Engineer: The target is a Mop domain-containing protein from Bacteroidota: MNTFKGTIQSIETNGSLSLVKIEVQTLIFSTVVIETPHTAPYLKKGTTIHILFKETEVVIGKNTDHLVSMQNKVQGEISKIEKGALLSKLILHTAIGELTAIITSNAIEQLNLQEGEHVVAMIKTNEIMLSK

The starting design is a 74-residue minibinder: SLEEEIKIVNALGRLLFRIWEEEIDEVLENGSSEERDKALAKFFKLDRGYKKFKNSVLQKLIEQQEEEKKKKKQ

Predicted complex (target, then binder):
């Protein structure tokens, strides 16, 4: 589990949905949760919280300027590639710490990913969970 | 009701993250590639069912918002 400690910076609520922005060191993460400040009192500006996302929900991009709708982008350097038959584990060094991705081994080959290479880790807003 | 479904989907989401922490984190740290792939395949079955249910709830919330907009325009 990728886990990073941060602080809720802002909350925008409409109906039963909230767009939450979390400051993690120098980065801002966005998540959409099916909770509101009324249904989940922890949802307020200044709350210390953990952001969590599964290694399998990390998308790896080669290059920095992707024209995609992914809101959460973390630049990093590949420190280790643990190749498997179908799935491979990538460990990135990033400004917020180590970040792990699990992608297909075919994707590593197709993108020619190598240790030492600079990449962008991307995570969908709806794949980030908040935990106290 | 939709309110009950929201509570259930949120509880299931927390449960799946707990299962990951208890079962997947260990095999990612200490398991073989084969052990990892097997554990992830088992988890994917649960996660697919959860994501299908979550998407159903999100679709109902969007439809509810569209119906409210139509009533306000009348």

What does the site look like?

Analyst: The effects on binding are estimated from modelled structures, and neither has been tested experimentally. Two binder helices cover the site. On helix 1, Ile6 and Asn10 meet target Ile34, Phe17 rests on target Met1, Leu52 and Met129, and Trp20 and Leu28 lie against target Glu55. On helix 2, Phe43 and Phe44 cover target Lys54 and Thr56, while Lys51 pairs with target Glu57 and Glu127.

Engineer: What do Trp20→Tyr and Glu21→Met do in helix 1?

Analyst: Predicted binding is stronger, and this mutant becomes the working design. Tyr20 gives up target Thr56 but keeps the hydrogen bond to Glu55 and adds one to its backbone. Met21 settles against target Met1 and Leu52, hydrophobic side chains that glutamate only grazes. Either replacement could be responsible.

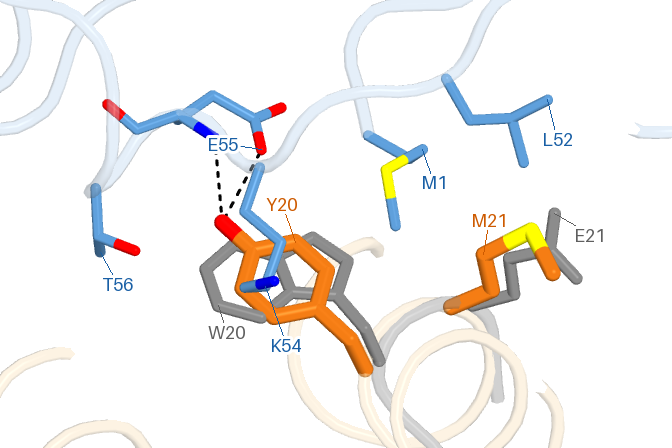
Trp20→Tyr and Glu21→Met near target Met1, Leu52 and Glu55, with old side chains gray, new ones orange and target residues blue. Throughout, dashed lines are the polar contacts of just the one model drawn; the text goes by what most predictions agree on, which may be fewer bonds.

Engineer: How about Leu28→Phe with Lys51→Leu?

Analyst: Predicted binding is much weaker. Phe28 touches target Lys89 and Ile102, but loses the Glu55 contact and the backbone hydrogen bond to Lys89. Uncharged Leu51 cannot sustain the salt bridges to target Glu57 and Glu127.

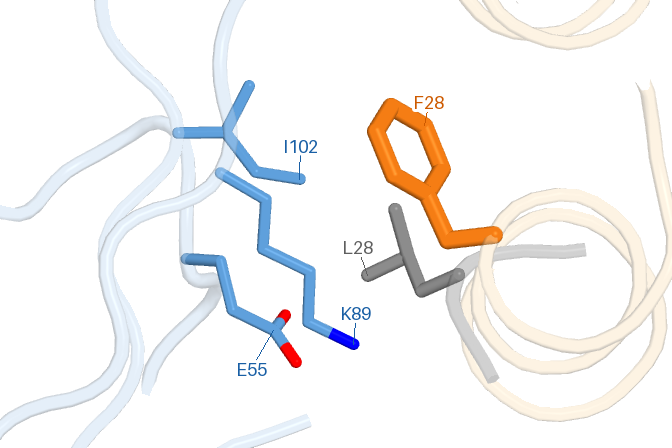
Leu28→Phe beside target Glu55, Lys89 and Ile102.

Engineer: And Asp25→Ser in helix 1, with Arg36→Phe, Leu61→Ala and Gln65→Ile in helix 2?

Analyst: The modelled interface deteriorates. Ser25 still hydrogen-bonds to target Met1 but no longer packs against it. Phe36 trades arginine's salt bridge to target Glu82 and hydrogen bond to the Leu87 backbone for contact with Ile102. Ala61 loses target Ser16, while Ile65 reaches target Asn14, Gly15 and Leu17.

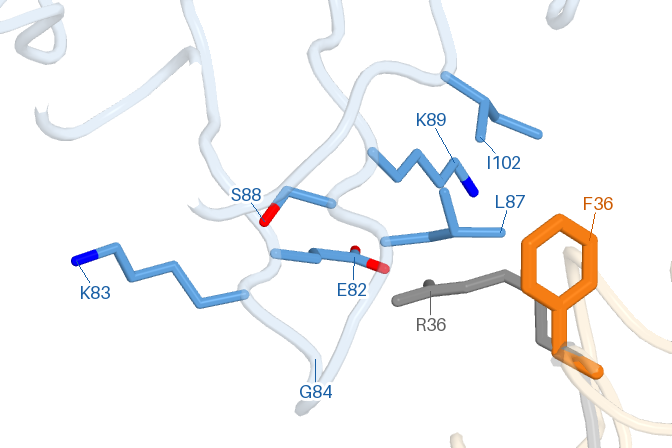
Arg36→Phe among target Glu82, Leu87 and Ile102.

Engineer: What comes of Tyr20→Val, Met21→Leu, Arg36→Tyr and Asp47→Lys?

Analyst: Predicted affinity is far lower. No reliable binding arrangement emerges, so the new contacts are unknown. Valine lacks the reach and hydroxyl that Tyr20 offers target Glu55, which is one possible cause.

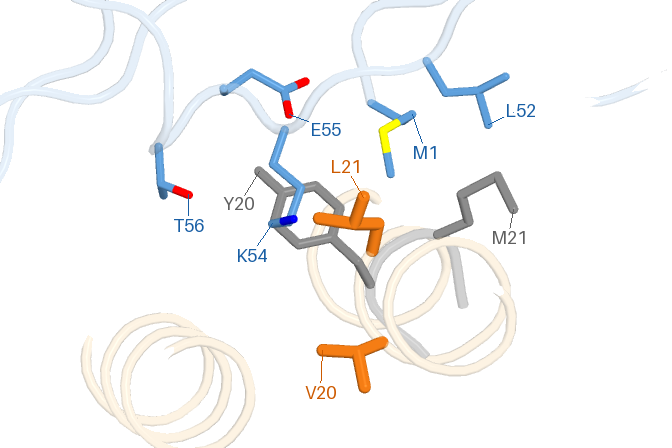
Tyr20→Val and Met21→Leu, overlaid on the working design's pose near target Met1, Leu52 and Glu55.

Engineer: What about Met21→Leu with Arg36→Lys?

Analyst: Predicted binding is reduced. Leu21 holds target Met1 but loses Leu52, and Lys36 keeps the salt bridge to target Glu82 without bonding to Leu87. Binder Leu40 also leaves target Thr56. Both replacements preserve the general chemistry, so shape and reach may matter here.

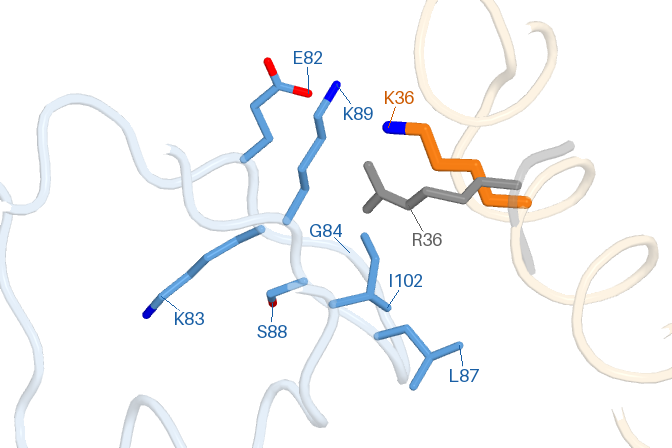
Arg36→Lys near target Glu82 and Leu87.

Engineer: And just Asp25→Ser and Arg36→Phe?

Analyst: That pair is predicted to diminish binding sharply. Again, position 25 loses its packing with target Met1, and position 36 its polar links to target Glu82 and Leu87. The earlier mutant that also carries Ala61 and Ile65 suffers less, suggesting that those two together partly compensate.

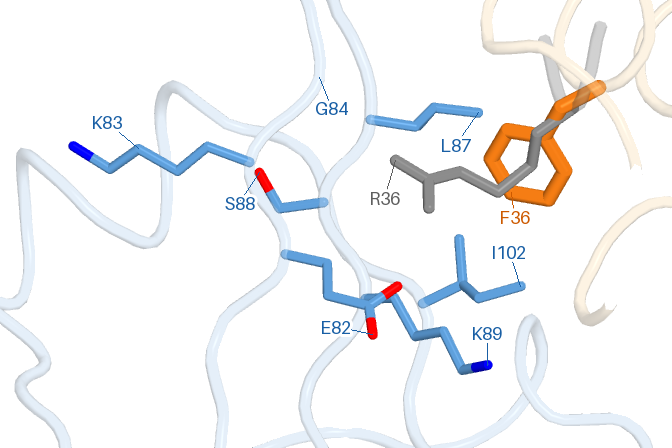
Arg36→Phe with target Glu82, Leu87, Lys89 and Ile102.

Engineer: How do Tyr20→Arg and, in helix 2, Leu40→Thr fare?

Analyst: Predicted binding is far weaker. The binder cannot be placed with confidence. Plausibly, arginine is unwelcome beside the positive target Lys54, and threonine is too small to replace Leu40 against target Thr56 and Leu87.

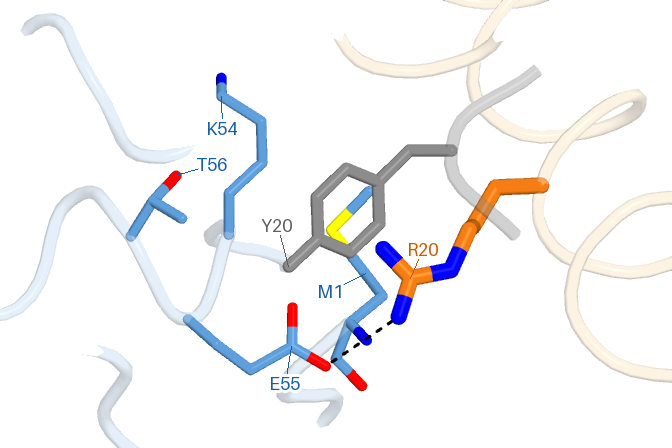
Tyr20→Arg beside target Met1, Lys54 and Glu55.

Engineer: Suppose helix 2 takes Arg36→Trp, Lys54→Tyr, Leu58→Met and Gln65→Ile?

Analyst: The modelled interface improves, and all four enter the working design. Trp36 exchanges arginine's polar links for packing across target Glu82, Ser88 and Lys89. Tyr54 keeps target Ile34 and rests against Asn126, whose backbone the lysine hydrogen-bonds. Met58 extends from target Ile34 to Leu17, and Ile65 meets target Asn14. Broader packing probably explains the gain.

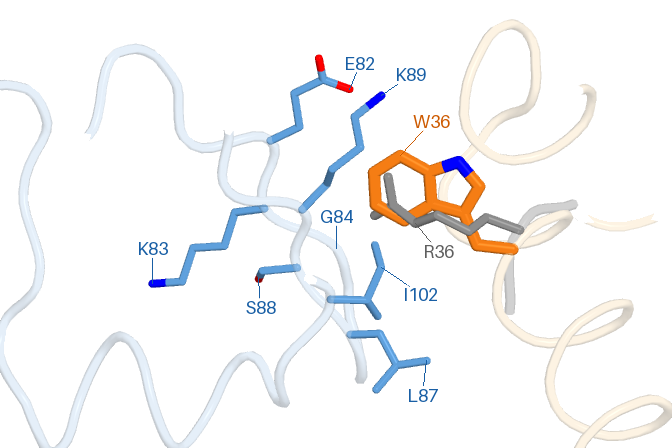
Arg36→Trp among target Glu82, Ser88 and Lys89.

Engineer: What if two revert, Trp36→Arg and Ile65→Gln?

Analyst: Predicted binding is essentially unchanged, so the working design keeps Trp36 and Ile65. Arg36 regains its bond to the target Leu87 backbone, while Gln65 only brushes target Asn14. This points to Tyr54 and Met58, as a pair, as the main source of the preceding gain.

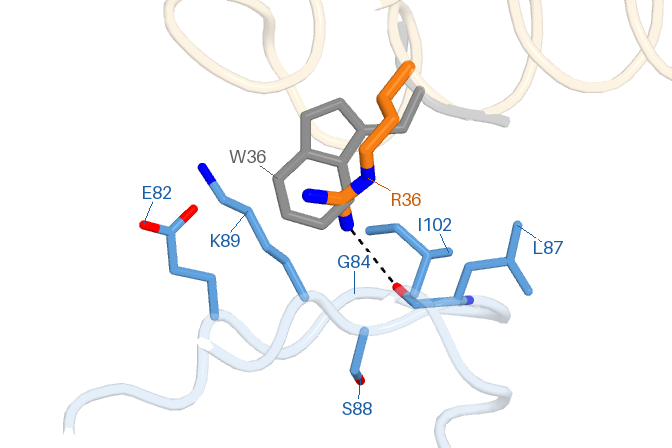
Trp36→Arg near target Glu82, Leu87 and Lys89.

Engineer: What follows from Phe17→Trp, Met21→Tyr, Trp36→Glu and Phe44→Asp?

Analyst: The modelled interface deteriorates badly. Trp17 spreads onto target Phe53, Lys54, Glu127 and Ile128, and Glu36 pairs with target Lys89. However, Tyr21 loses target Leu52, and neither Asp44 nor binder Leu40 holds target Thr56. The new contacts apparently cannot make up for the disrupted packing.

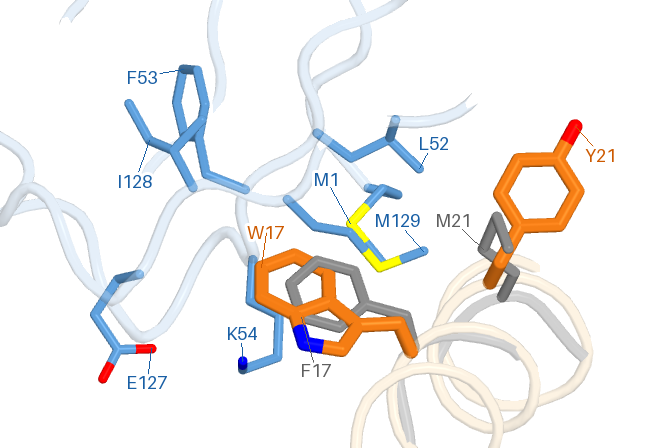
Phe17→Trp and Met21→Tyr around target Met1, Leu52 and Met129.

Engineer: And Arg18→Lys, Ser33→Pro, Gln64→Glu and Glu66→Lys?

Analyst: These are predicted to boost binding and join the working design. Pro33, early in helix 2, sits against target Gly84, which serine hardly reaches. Proline may also steady the start of that helix. The other three positions make no lasting target contact before or after, so contacts cannot settle their share.

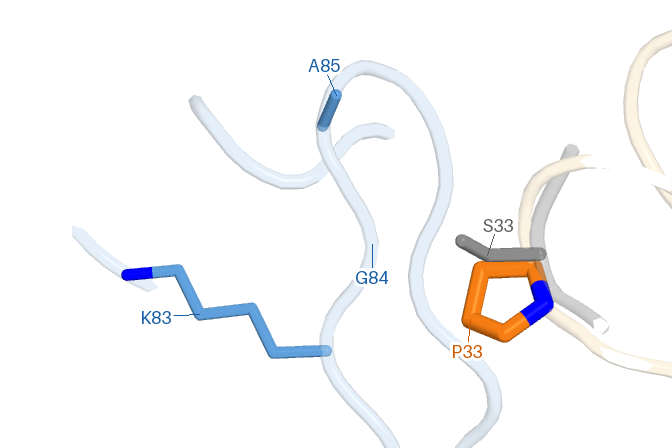
Ser33→Pro beside target Lys83, Gly84 and Ala85.

Engineer: What happens with Phe17→Asn and Lys38→Glu?

Analyst: Predicted affinity is lower. Asn17 gains a hydrogen bond to target Lys54 but loses Leu52, and a small polar group probably suits this hydrophobic patch less well than a ring. Binder position 38, in helix 2, has no stable target contact either way.

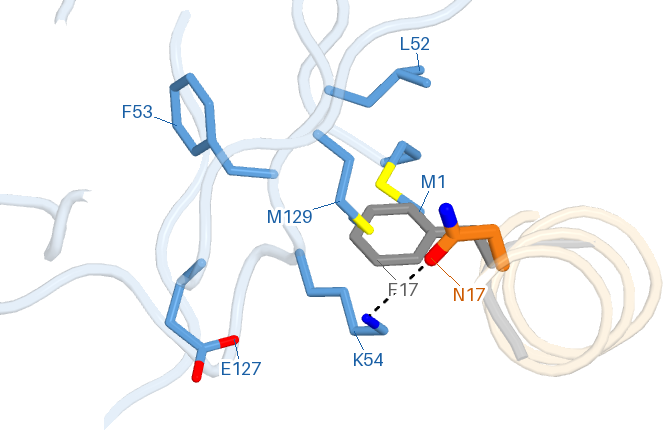
Phe17→Asn among target Met1, Leu52, Lys54 and Met129.

Engineer: How about Val9→Trp, Trp36→His, Asp47→Lys and Tyr54→Ser?

Analyst: Predicted binding is greatly reduced. Trp9 reaches target Ile34, but binder Ile6 loses that residue and Asn10 loses its hydrogen bond there. His36 and Ser54 make little or no contact. Lys47 pairs with target Glu57 and Glu127, yet sits near the like-charged target Lys54, and binder Lys51 loses its own bridge to Glu57.

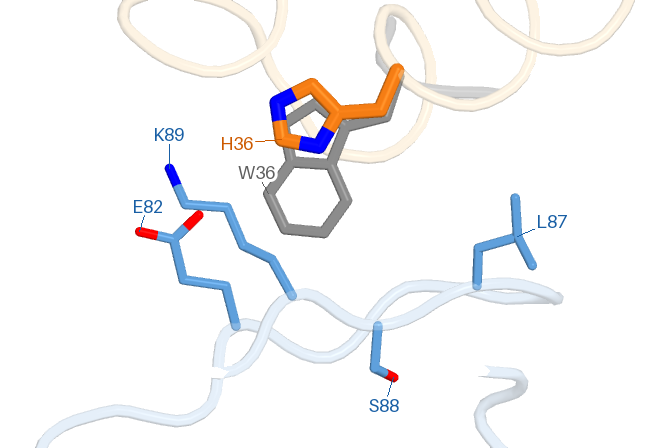
Trp36→His near target Glu82, Ser88 and Lys89.

Engineer: What of Gly13→Pro, Phe17→Asp, Leu40→Met and Phe43→Tyr?

Analyst: This mutant has much lower predicted affinity. Asp17 forms a salt bridge with target Lys54 but abandons Leu52 and Met129. Pro13 touches target Met129, though a proline inside helix 1 may distort it. Met40 adds target Leu87 and Tyr43 hydrogen-bonds to target Lys54, without rescuing the combination.

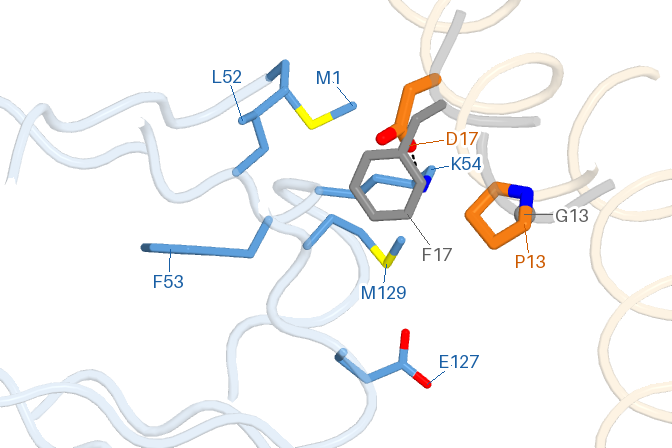
Phe17→Asp and Gly13→Pro near target Leu52, Lys54 and Met129.

Engineer: And Tyr20→Trp with Glu64→Gln?

Analyst: Predicted binding stays about level, and the working design stands. Trp20 recovers target Thr56 and still bonds to Glu55, though no longer to its backbone. Gln64 has no steady partner. Either ring seems acceptable at position 20, hinting that Met21 matters more in the first mutant.

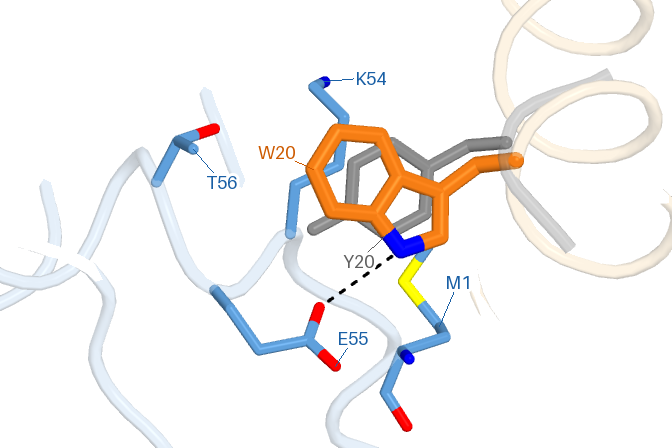
Tyr20→Trp beside target Met1, Glu55 and Thr56.

Engineer: What do Tyr20→Gln, Leu28→Tyr, Glu29→Lys and Phe43→Ser give?

Analyst: They are predicted to diminish binding substantially. Gln20 and Ser43 remove both rings from target Lys54, along with tyrosine's hydrogen bonds to Glu55. Tyr28 shifts from target Glu55 and Ile102 to Glu82 and Lys89, while Lys29 finds no partner. Stripping the middle of the interface is a likely cause.

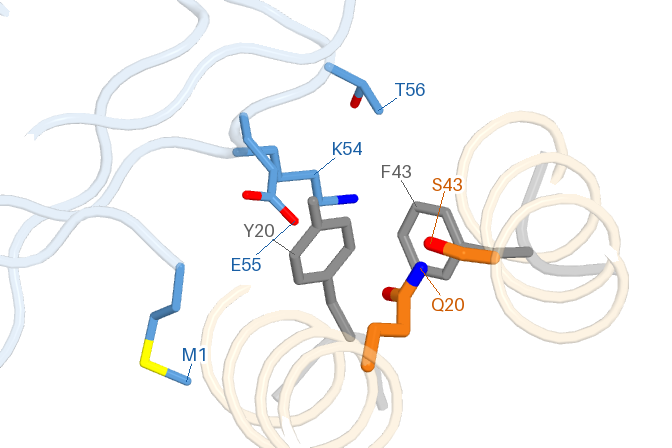
Tyr20→Gln and Phe43→Ser around target Lys54 and Glu55.

Engineer: How does Asn10→Tyr with Tyr54→Ile compare?

Analyst: The modelled interface deteriorates markedly. Tyr10 contacts target Ile34 and bonds to Glu35, but forfeits asparagine's bond to the Ile34 backbone. Ile54 loses target Ile34 and Asn126. Binder Met58 also disengages, and Lys51 loses target Glu127, suggesting a wider disturbance.

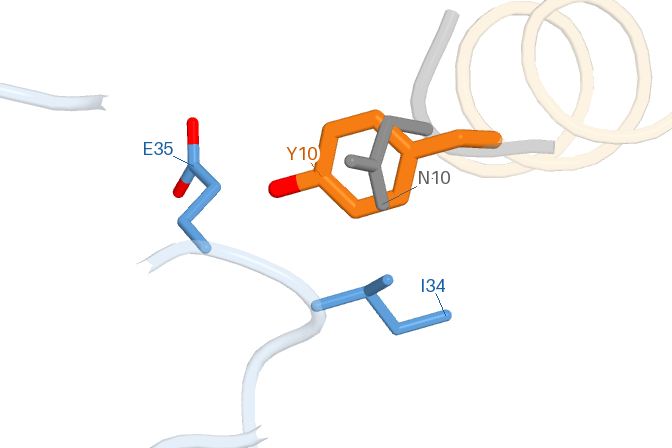
Asn10→Tyr beside target Ile34 and Glu35.

Engineer: And Ile6→Asp with Pro33→Asn?

Analyst: Predicted binding is much weaker. The model finds no dependable placement, so any explanation is tentative. Aspartate would put a charge where Ile6 meets the hydrophobic target Ile34, and asparagine would remove the rigid ring beside target Gly84.

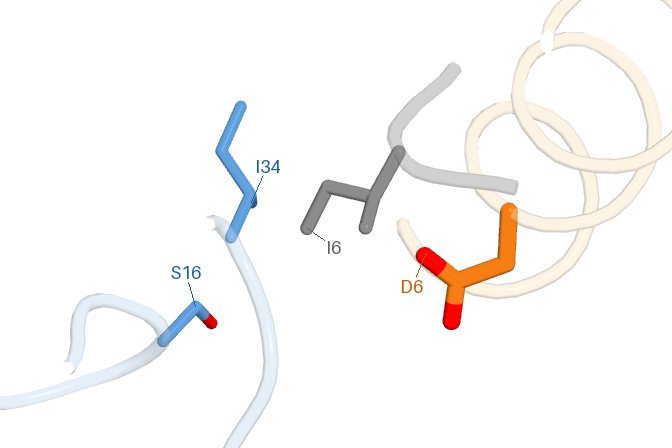
Ile6→Asp, overlaid on the working design's pose near target Ser16 and Ile34.

Engineer: Which design comes out best overall?

Analyst: The working design carrying Trp20→Tyr, Glu21→Met, Arg36→Trp, Lys54→Tyr, Leu58→Met, Gln65→Ile, Arg18→Lys, Ser33→Pro, Gln64→Glu and Glu66→Lys. Its predicted binding is far stronger than the starting design's, and its interface is modelled with confidence.

Its sequence is: SLEEEIKIVNALGRLLFKIYMEEIDEVLENGSPEEWDKALAKFFKLDRGYKKFYNSVMQKLIEEIKEEKKKKKQ

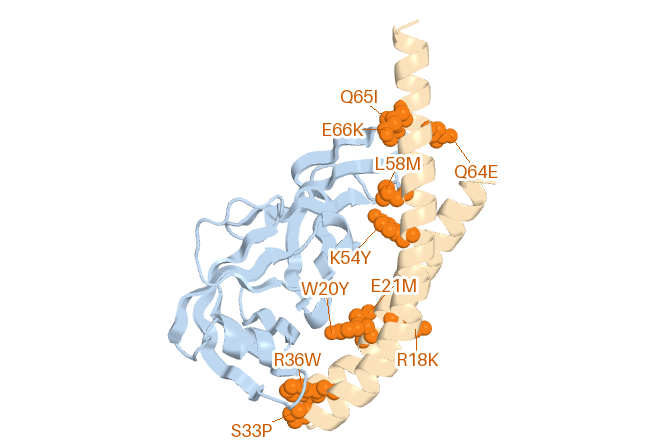
The final complex, with the target pale blue, the binder pale orange and side chains that differ from the start as orange spheres.

Engineer: So what does this target want from a binder?

Analyst: The predictions favor broad hydrophobic packing around a few well-placed polar links, although replacements come in groups, so individual roles are inferred. In the middle, they favor Phe17 and Met21 on target Met1 and Leu52, tyrosine or tryptophan at position 20 bonding to target Glu55, and Leu40, Phe43 and Phe44 over target Lys54 and Thr56. Lys51 supplies a positive charge for target Glu57 and Glu127.

Around target Ile34, they favor packing by binder Ile6, Tyr54 and Met58, with Asn10 bonding to the target backbone. At the other end, they favor binder Leu28, Pro33 and either tryptophan or arginine at position 36.

They disfavor small or charged replacements for the central rings, acidic groups against hydrophobic patches, and probably proline within helix 1. New salt bridges or bulkier side chains are generally not predicted to help when they cost the binder its central packing or its hold on target Ile34.